# Notebook: an antibody Fv against a small auxin up regulated protein

## The site and the starting contacts

A helix that shows both grease and charge is an awkward surface to bind. Here Phe65, Ile66, Ile69 and Ala70 of the target offer a hydrophobic patch, while Arg71, Asn73 and Ser74 follow at once and want polar partners. Beside the helix runs a strand with Phe24 and Val25, whose backbone can also hydrogen bond. A binder has to cover the patch without leaving the polar groups unsatisfied.

The target was a small auxin up regulated protein from Mesangiospermae, possibly one domain of it. Nothing was measured: the complexes were predicted structures, and each verdict on binding was computed from them.

Target sequence: MPVPDVQKGYLAVYVGKETDMKRFVIPVSYLNQSIFQELLRQAEEEYGFDHPMGGLSIPCSKDSFINLIARLNSL

The binder was an antibody Fv, with heavy chain (HC) and light chain (LC) each numbered sequentially from its first residue.

Starting design: VH: EVQLVQSGAEVKKPGESLKISCKGSGYSFTSYFIGWVRQMPGEGLEWLGIIDPEYSQKKYSPSFQGQVTISVDKSINTAYLHWSSLKASDTAMYFCARVLHDFDDDGYLTRTFDPWGQGTLVTVSS VL: EIQMTQSPSTLSASVGDRVTITCRASQSIVNALAWYQQKPGKAPKLLIYKGSTLQSGVPSRFSASGSGTEFTLTISGLQPDDFATYYCQQGFSALLAFGQGTKVEIK

Structure prediction before any mutation:
């Protein structure tokens, strides 16, 4: 199925664990933020090679992600 | 119960400084942003700015940039709106409100105000 | 900045009427629209968020629809308690904005 429409300058990110993933749409510029990169690095380190490499799937808690995004949007 | 309680009404003269407060209770204060909204007599709601109480990061409406200062003292769960030199045109009701971040069904971030403080009437006259 | 335009500015209605208020955004805000009710001398009260989700405790006669740039608030069967001023607010951008308001008056 094609990805739902995403506003220009945004991308879809899937957050959570294998059986409980939730879709978020965030500004592309967040990929350049050190706080976001640190989240991705910690997630990869914790889950090892089993982490999906071909997409922006982030194995962290939804509450942690929401809190991070709220703060990034204030910039 | 989640509450925002604002400081009392103020009557000031042009040129005076003023700092009004908004104290949050019943929730984790640093987990939510605080917004400030102005309502001039007989007029609509105007957004002034928001602040992240955890890191003191703030964003102002371009119309109000440089006219007021938003700040927070997270040790006492209180946000502030500050004028260094009041003008008669600053006469208005000022509300604080908690900013709720949520996500719509498509995954986009949304921002709403809930709850609101009771308002602080500021009157600036010669 | 995203500009929000409400219409009408004022409407007169009777108890029992169905009223509709519109709000237009200058660019797409997807579903990031909230509606507030304000009575004189009081703080605004959240009615609807995420475009159409009714806040807890708000009567079911309030409903809302729309996405993108066009949004409506509908009150079906207007009650005495509903005479107030209504504001839309976009929350898509961190540069938040309100519509100019719609005053609902008794006819």
């Amino acid at each position: 199925m094609p990805v739902p429409d995403v506003q220009k300058g945004y991308l879809a990110v899937y957050v959570g664990k294998e059986t409980d993933m939730k879709r978020f749409v965030i500004p592309v510029s967040y990929l350049n933020q050190s706080i976001f990169q640190e989240l991705l690095r910690q997630a990869e380190e914790e889950y090892g090679f089993d982490h999906p490499m071909g997409g922006l799937s982030i194995p962290c808690s939804k509450d942690s992600f929401i809190n991070l995004i709220a703060r990034l949007n204030s910039l | 119960e989640v509450q925002l309680v604002q400081s009392g009404a103020e009557v000031k003269k042009p040129g005076e400084s003023l700092k009004i407060s908004c104290k949050g209770s019943g929730y984790s204060f640093t987990s939510y942003f605080i917004g400030w909204v102005r309502q001039m007599p007989g007029e609509g709601l105007e957004w002034l700015g928001i602040i992240d109480p955890e890191y003191s990061q703030k964003k102002y409406s371009p119309s109000f940039q440089g006219q007021v200062t938003i700040s927070v003292d997270k040790s006492i769960n209180t946000a502030y709106l500050h004028w260094s030199s009041l003008k008669a045109s600053d006469t208005a009701m000022y509300f604080c409100a908690r900013v709720l971040h949520d996500f719509d069904d498509d995954g986009y971030l949304t921002r709403t105000f809930d709850p609101w403080g009771q308002g602080t009437l500021v009157t600036v006259s010669s | 900045e995203i500009q929000m335009t409400q219409s009408p500015s004022t409407l007169s209605a009777s108890v029992g009427d169905r009223v509709t208020i519109t709000c237009r955004a200058s660019q797409s805000i997807v579903n990031a629209l909230a509606w507030y009710q304000q009575k004189p001398g009081k703080a605004p009260k959240l009615l609807i968020y995420k475009g159409s989700t009714l806040q807890s405790g708000v009567p079911s006669r309030f409903s809302a629809s729309g996405s993108g740039t066009e949004f409506t608030l509908t009150i079906s069967g207007l009650q005495p308690d509903d005479f107030a001023t209504y504001y839309c607010q976009q929350g898509f951008s961190a540069l938040l904005a309100f519509g100019q308001g719609t005053k609902v008056e008794i006819k």

In the starting model, HC Phe103 covered Phe24, Ile66 and Ile69, and HC Phe33 lay against Ala70, Arg71 and Ser74. HC Asp52 formed a salt bridge with Arg71. HC Tyr108 packed on Gln7, Tyr10 and Val25, and the backbones of HC Gly107 and Val25 were hydrogen bonded. The LC added Phe92 against Tyr10. This design was the first template; each later round was built on the best design so far.

## HC CDR-H3, with swaps in H1 and L1

Round 1 joined S31I/F33N in HC CDR-H1 to F103Y/G107P in HC CDR-H3. Once these were made, the predicted interaction with the target was preserved as in the template, which stayed in place. Asn33 lost most of Phe33's packing, and Pro107 lost the backbone hydrogen bond to Val25. In return, Ile31 packed on Asp63, and Tyr103 gained a side-chain hydrogen bond to the backbone of Val25. New contacts probably offset lost ones, though the pose also shifted.

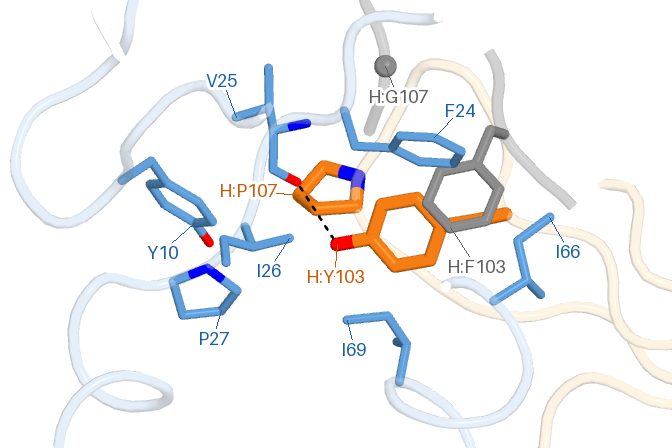
Close-up of HC F103Y and G107P near target Tyr10, Phe24, Val25, Ile26, Pro27, Ile66 and Ile69, with the old side chains gray, the new ones orange and the target's residues blue. Only one of the repeated predictions is pictured each time, with dashes for its possible hydrogen bonds; the discussion ignores those that don't recur across predictions.

Round 2 made one swap, L109I, in HC CDR-H3. The L109I variant — no gain, no loss in predicted binding, and the template stood. Leu109 had only grazed Ile69; Ile109 grazed Val25, Ile69 and Asn73. The two side chains are equal in size and equally greasy, which likely explains the tie.

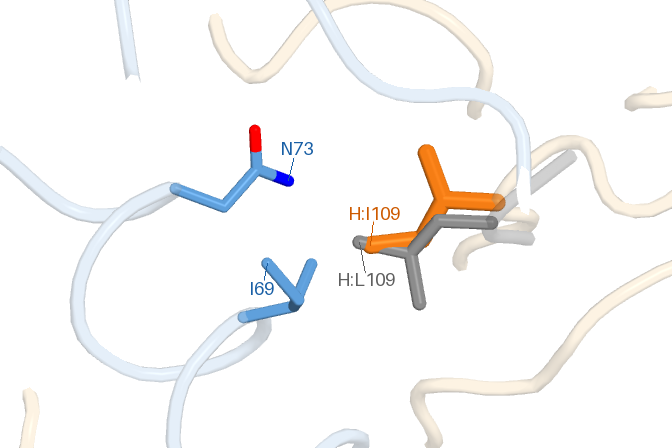
Close-up of HC L109I near target Ile69 and Asn73.

Round 3 combined T30D in HC CDR-H1 with Y108Q/L109I/R111Y in HC CDR-H3. Carrying these swaps, the binder was, in relation to the template, impaired in predicted binding, and they were dropped. In the template, the backbone of Thr30 hydrogen bonded to Arg71, Tyr108 packed on Gln7, Tyr10 and Val25, and Arg111 hydrogen bonded to Asn73. The variant's model was too uncertain to show what replaced them. As L109I alone had been neutral, the cost probably came from the other swaps or from the combination.

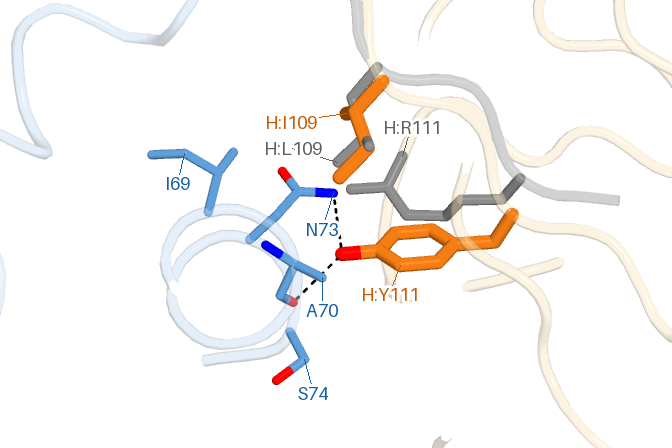
Close-up of HC R111Y and L109I near target Ile69, Ala70, Asn73 and Ser74.

Round 4 tested Y108W in HC CDR-H3. Introduced into the binder, it gave a predicted affinity that was conserved, so the template did not change. Tyr108 packed on Gln7, Tyr10 and Val25, and its side chain hydrogen bonded to the backbone of Gln7. Trp is also a large aromatic and may fill the same space, but its placement was not reliably modelled.

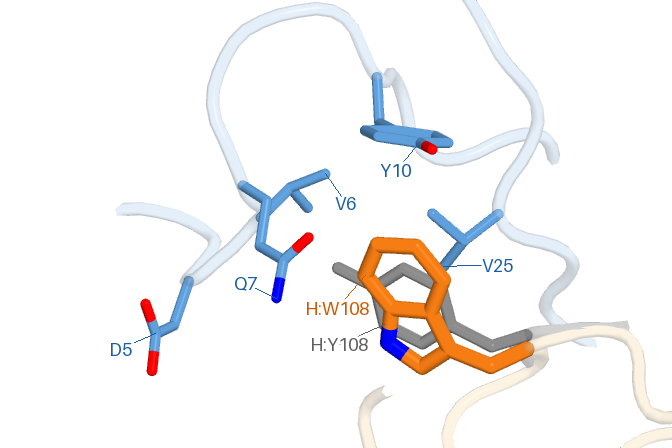
Close-up of HC Y108W near target Asp5, Val6, Gln7, Tyr10 and Val25.

Round 5 put S31A in HC CDR-H1 together with F103Y/Y108R/R111Y in HC CDR-H3. Once these were made, the predicted interaction with the target was undermined, and the template was kept. The swaps touched the Phe103 packing, the Tyr108 contacts and the Arg111 hydrogen bond all at once. Replacing aromatic Tyr108 with a charged side chain may have hurt, but without a trustworthy pose the contacts could not settle which swap mattered.

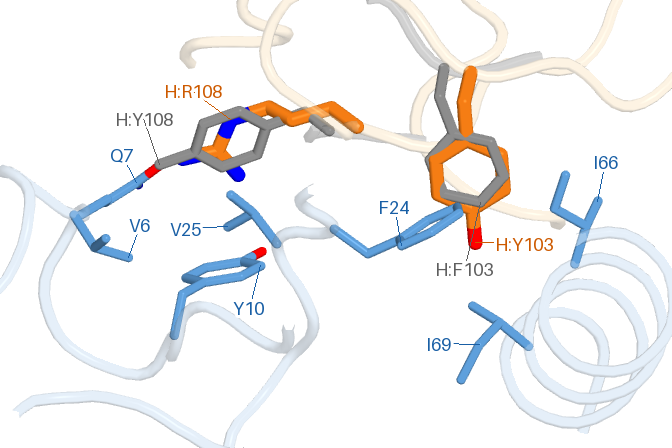
Close-up of HC Y108R and F103Y near target Val6, Gln7, Tyr10, Phe24, Val25, Ile66 and Ile69.

Round 6 grouped H101W/D106M/G107W in HC CDR-H3 with V30Y in LC CDR-L1. The H101W/D106M/G107W/V30Y variant — no gain, no loss in predicted binding, and the template remained. Where His101 had met only Ala70, Trp101 packed on Ile66, Asn67 and Ala70 and hydrogen bonded to Asn67. Against that, the backbone bonds of Asp106 to Arg23 and Gly107 to Val25 disappeared, as did the LC Val30 contact with Gln7. The wider Trp surface probably paid for those losses.

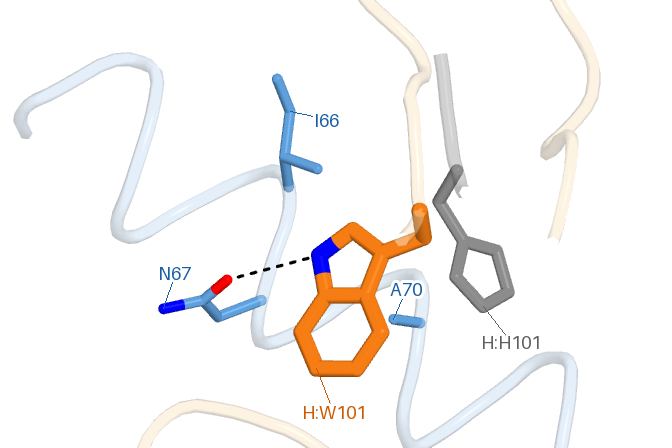
Close-up of HC H101W near target Ile66, Asn67 and Ala70.

Round 7 returned to position 109 with L109F. Carrying it, the binder was, in relation to the template, improved in predicted binding, and Phe109 entered the template. Leu109 had barely reached Ile69, whereas Phe109 packed on Ile69, Ala70 and Asn73. The gain came even though the Asp52 salt bridge with Arg71 and the Gln57 hydrogen bond to Ser74 were lost. A larger aromatic probably covers this part of the helix better.

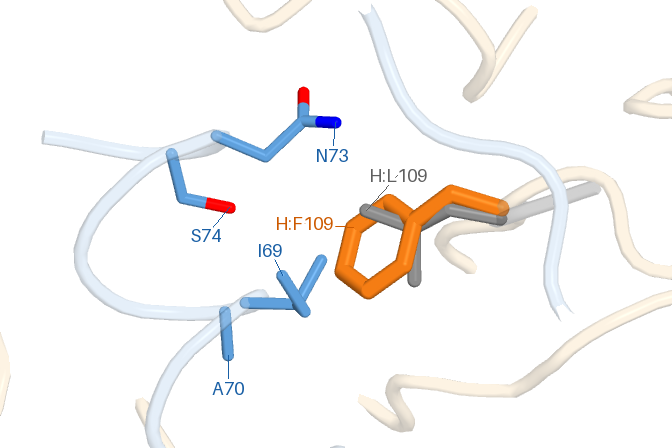
Close-up of HC L109F near target Ile69, Ala70, Asn73 and Ser74.

## HC CDR-H1 at the end of the helix

Round 8 made F33W. Introduced into the binder, it gave a predicted affinity that was greatly improved, and Trp33 joined Phe109 in the template. Trp33 still packed on Ala70, Arg71 and Ser74, though no longer on Leu75. Nearby, the Gln57 side chain gained a hydrogen bond to the backbone of Arg71 and packed on that residue. The larger ring may have helped to settle these neighbors, since its own list of contacts did not grow.

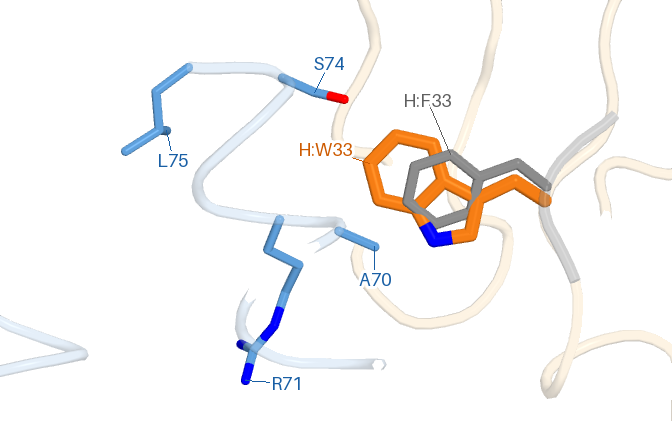
Close-up of HC F33W near target Ala70, Arg71, Ser74 and Leu75.

## LC CDR-L3 beside Asn73

Round 9 swapped S93R. Once it was made, the predicted interaction with the target was preserved as in the template, which was retained. Ser93 had only brushed Asn73, and Arg93 did little more, grazing Tyr10 and Asn73. The neighboring LC Ala94 exchanged its packing on Asn73 for a backbone hydrogen bond to it. The longer, charged side chain apparently found no strong partner.

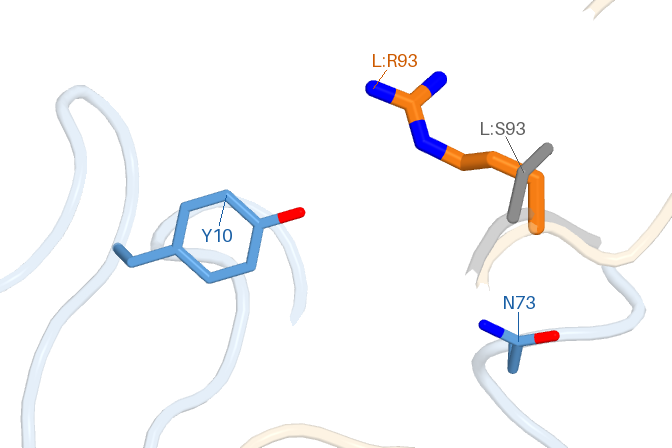
Close-up of LC S93R near target Tyr10 and Asn73.

Round 10 swapped the next residue, A94M. The A94M variant — a drop; it was predicted to bind the target far worse. Ala94 packed on Asn73, and Met94 packed on both Asn73 and Ser74, so the contacts alone do not explain the result. The extra bulk may have crowded a tight spot.

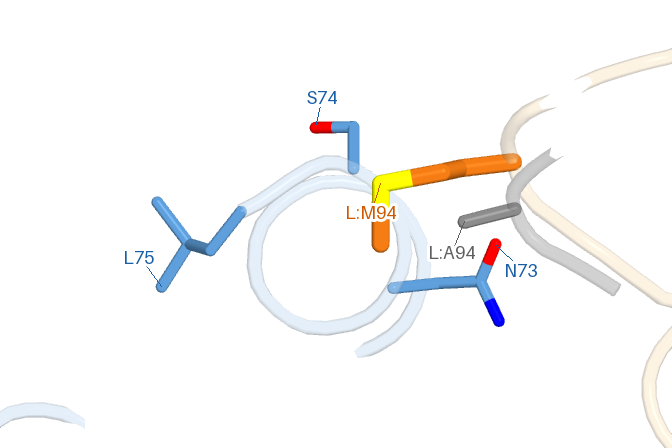
Close-up of LC A94M near target Asn73, Ser74 and Leu75.

## HC CDR-H2 and CDR-H3 around the helix

Round 11 combined Y55L/K58T in HC CDR-H2 with H101D/D104I in HC CDR-H3. Carrying all four, the binder was, in relation to the template, improved in predicted binding, and all four were carried forward. Leu55 kept the packing on Arg71, Thr58 grazed Ser74, Asp101 merely brushed Ile66 and Ala70, and Ile104 touched nothing steadily. Elsewhere, Gln57 gained a hydrogen bond to the backbone of Ser74, and Phe103 reached Phe65. Those indirect gains may account for the improvement, but no single swap can be credited.

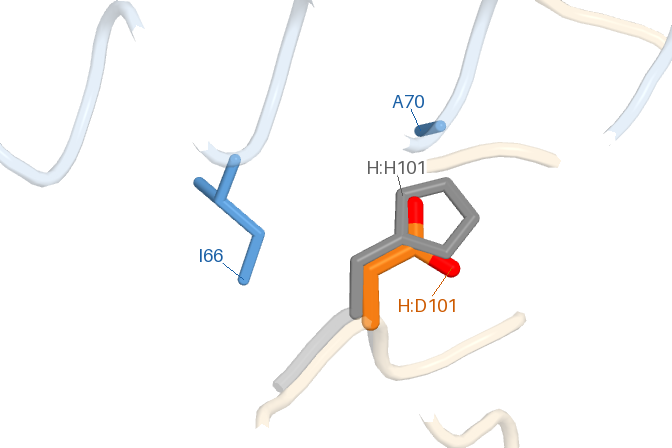
Close-up of HC H101D near target Ile66 and Ala70.

Round 12 tested K59N in HC CDR-H2. Introduced into the binder, it gave a predicted affinity that was badly compromised, and Lys59 stayed. The Lys59 side chain packed on Ser74 and hydrogen bonded to the backbone of Leu75; Asn59 kept only the packing. Asn is polar too, but probably too short to do the same job.

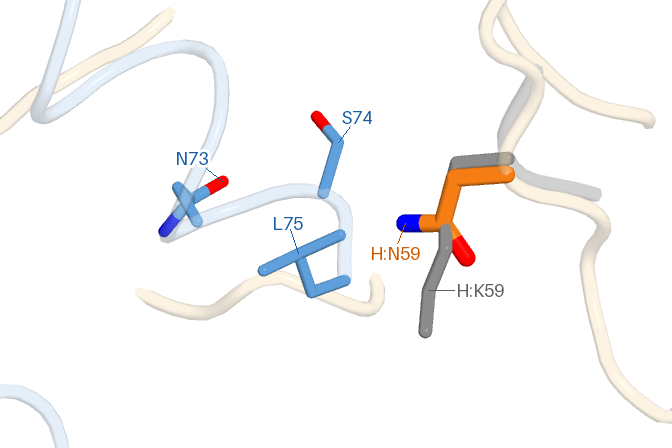
Close-up of HC K59N near target Asn73, Ser74 and Leu75.

Round 13 brought back four starting residues with W33F/D101H/I104D/F109L. Once these were made, the predicted interaction with the target was severely undermined, and the template held. Phe33 no longer packed on Arg71, Leu109 fell back to grazing contacts, and Gln57 lost its hydrogen bonds to the backbones of Arg71 and Ser74. His101 did pack on Ala70 again. The loss of aromatic surface at 33 and 109 is a likely cause, though the four were not separated.

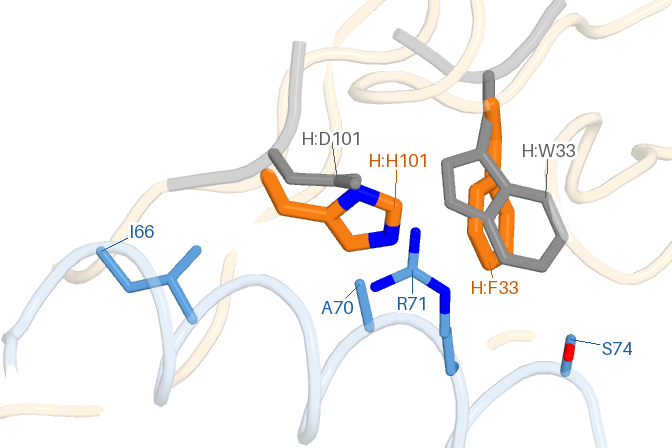
Close-up of HC W33F and D101H near target Ile66, Ala70, Arg71 and Ser74.

Round 14 tried K59L at the same H2 position as round 12. The K59L variant — a drop; it was predicted to bind the target far worse. Leu59 made no steady contact, the pose shifted, Trp33 left Arg71 and Phe103 left Phe65. A Leu side chain cannot hydrogen bond to the backbone of Leu75, which probably matters here.

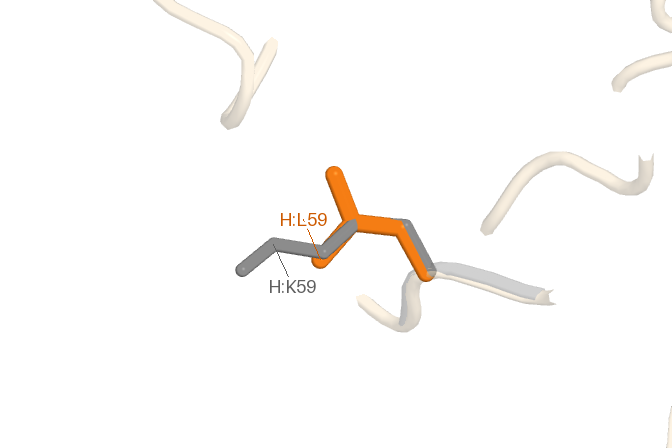
Close-up of HC K59L with the old binder laid onto the new pose, where no target residue is close enough to be drawn.

## HC CDR-H3 against the hydrophobic patch

Round 15 tested F103Y by itself. Carrying it, the binder was, in relation to the template, impaired in predicted binding, and Phe103 was kept. Phe103 packed on Phe24, Phe65, Ile66 and Ile69; Tyr103 met Lys22, Phe24 and Ile66. Tyr's added hydroxyl probably suits this greasy pocket poorly, and the hydrogen bond to Val25 seen in round 1 did not appear.

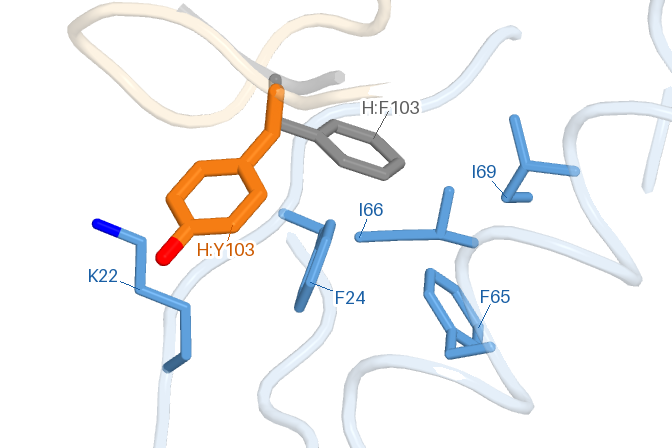
Close-up of HC F103Y near target Lys22, Phe24, Phe65, Ile66 and Ile69.

Round 16 combined HC L55F/Y108N/F109P with LC F92G. Introduced into the binder, they gave a predicted affinity that was badly compromised, so the template stood. Tyr108, Phe109 and LC Phe92 had covered Tyr10, Val25, Ile69 and Ala70 among them. Losing three aromatic rings at once probably outweighed the one added at 55, but no dependable pose was available to check this.

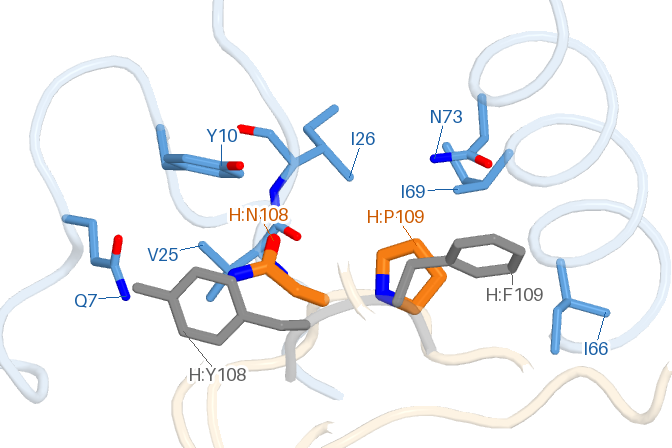
Close-up of HC Y108N and F109P, with the variant laid onto the earlier design's pose, near target Gln7, Tyr10, Val25, Ile26, Ile66, Ile69 and Asn73.

Round 17 made Q57K in HC CDR-H2 and D106F/Y108R/F109K in HC CDR-H3. Once these were made, the predicted interaction with the target was severely undermined, and the template was unchanged. Gln57 had hydrogen bonded to the backbones of Arg71 and Ser74, and Phe109 had packed on the helix. Adding positive charge near Arg71 was probably unfavorable, although the new contacts could not be modelled with confidence.

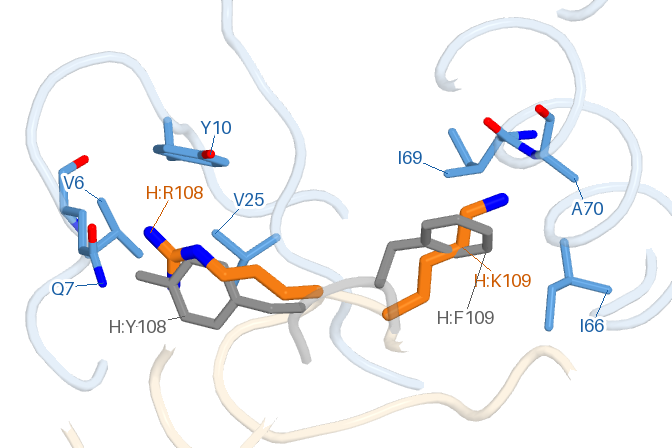
Close-up of HC Y108R and F109K, with the variant laid onto the earlier design's pose, near target Val6, Gln7, Tyr10, Val25, Ile66, Ile69 and Ala70.

## The final complex

The best design was the round 11 template, carrying HC F33W/Y55L/K58T/H101D/D104I/L109F. It was predicted to bind far better than the start, with moderate confidence in its modelled interface.

Final design: VH: EVQLVQSGAEVKKPGESLKISCKGSGYSFTSYWIGWVRQMPGEGLEWLGIIDPELSQTKYSPSFQGQVTISVDKSINTAYLHWSSLKASDTAMYFCARVLDDFIDDGYFTRTFDPWGQGTLVTVSS VL: EIQMTQSPSTLSASVGDRVTITCRASQSIVNALAWYQQKPGKAPKLLIYKGSTLQSGVPSRFSASGSGTEFTLTISGLQPDDFATYYCQQGFSALLAFGQGTKVEIK

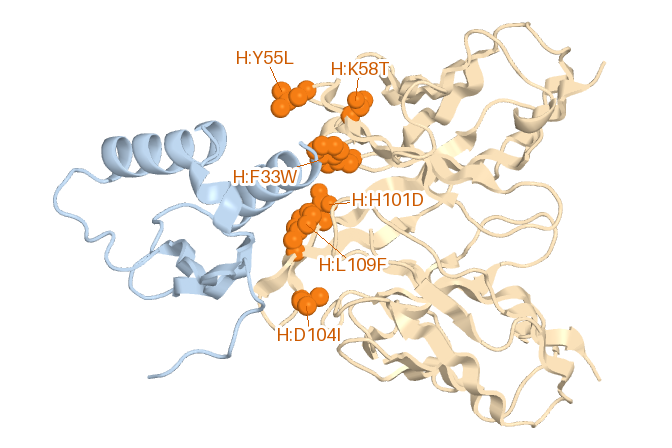
The whole final complex, with the target pale blue, the binder pale orange and the side chains that differ from the start shown as orange spheres.

## What this target wants from a binder

The predictions favor broad aromatic cover over the helix. The clearest support is at HC 109, where Phe beat Leu while Ile merely matched it, and at HC 33, where Trp beat Phe. HC 103 favors Phe: Tyr was worse when tested alone, although it was tolerated in the mixed first round. HC 108 seems to want a large aromatic, since Trp matched Tyr; Gln, Arg and Asn appeared only in losing combinations.

Polar reach matters just as much beside the patch. HC 59 favors Lys, long enough to pack on Ser74 and hydrogen bond to the backbone of Leu75; both Asn and Leu were far worse. Gln57 appears useful for holding the backbones of Arg71 and Ser74, and Arg111 for bonding Asn73 and Ser74, but neither was tested alone. In the LC, position 94 favors a small residue such as Ala, while 93 had little influence.

The predictions advise against bulk at LC 94 and against shortening or removing the polar side chain at HC 59. They also give reason for caution about extra positive charge near Arg71. The roles of HC 55, 58, 101, 104, 106 and 107 remain open, because their swaps were always made in company.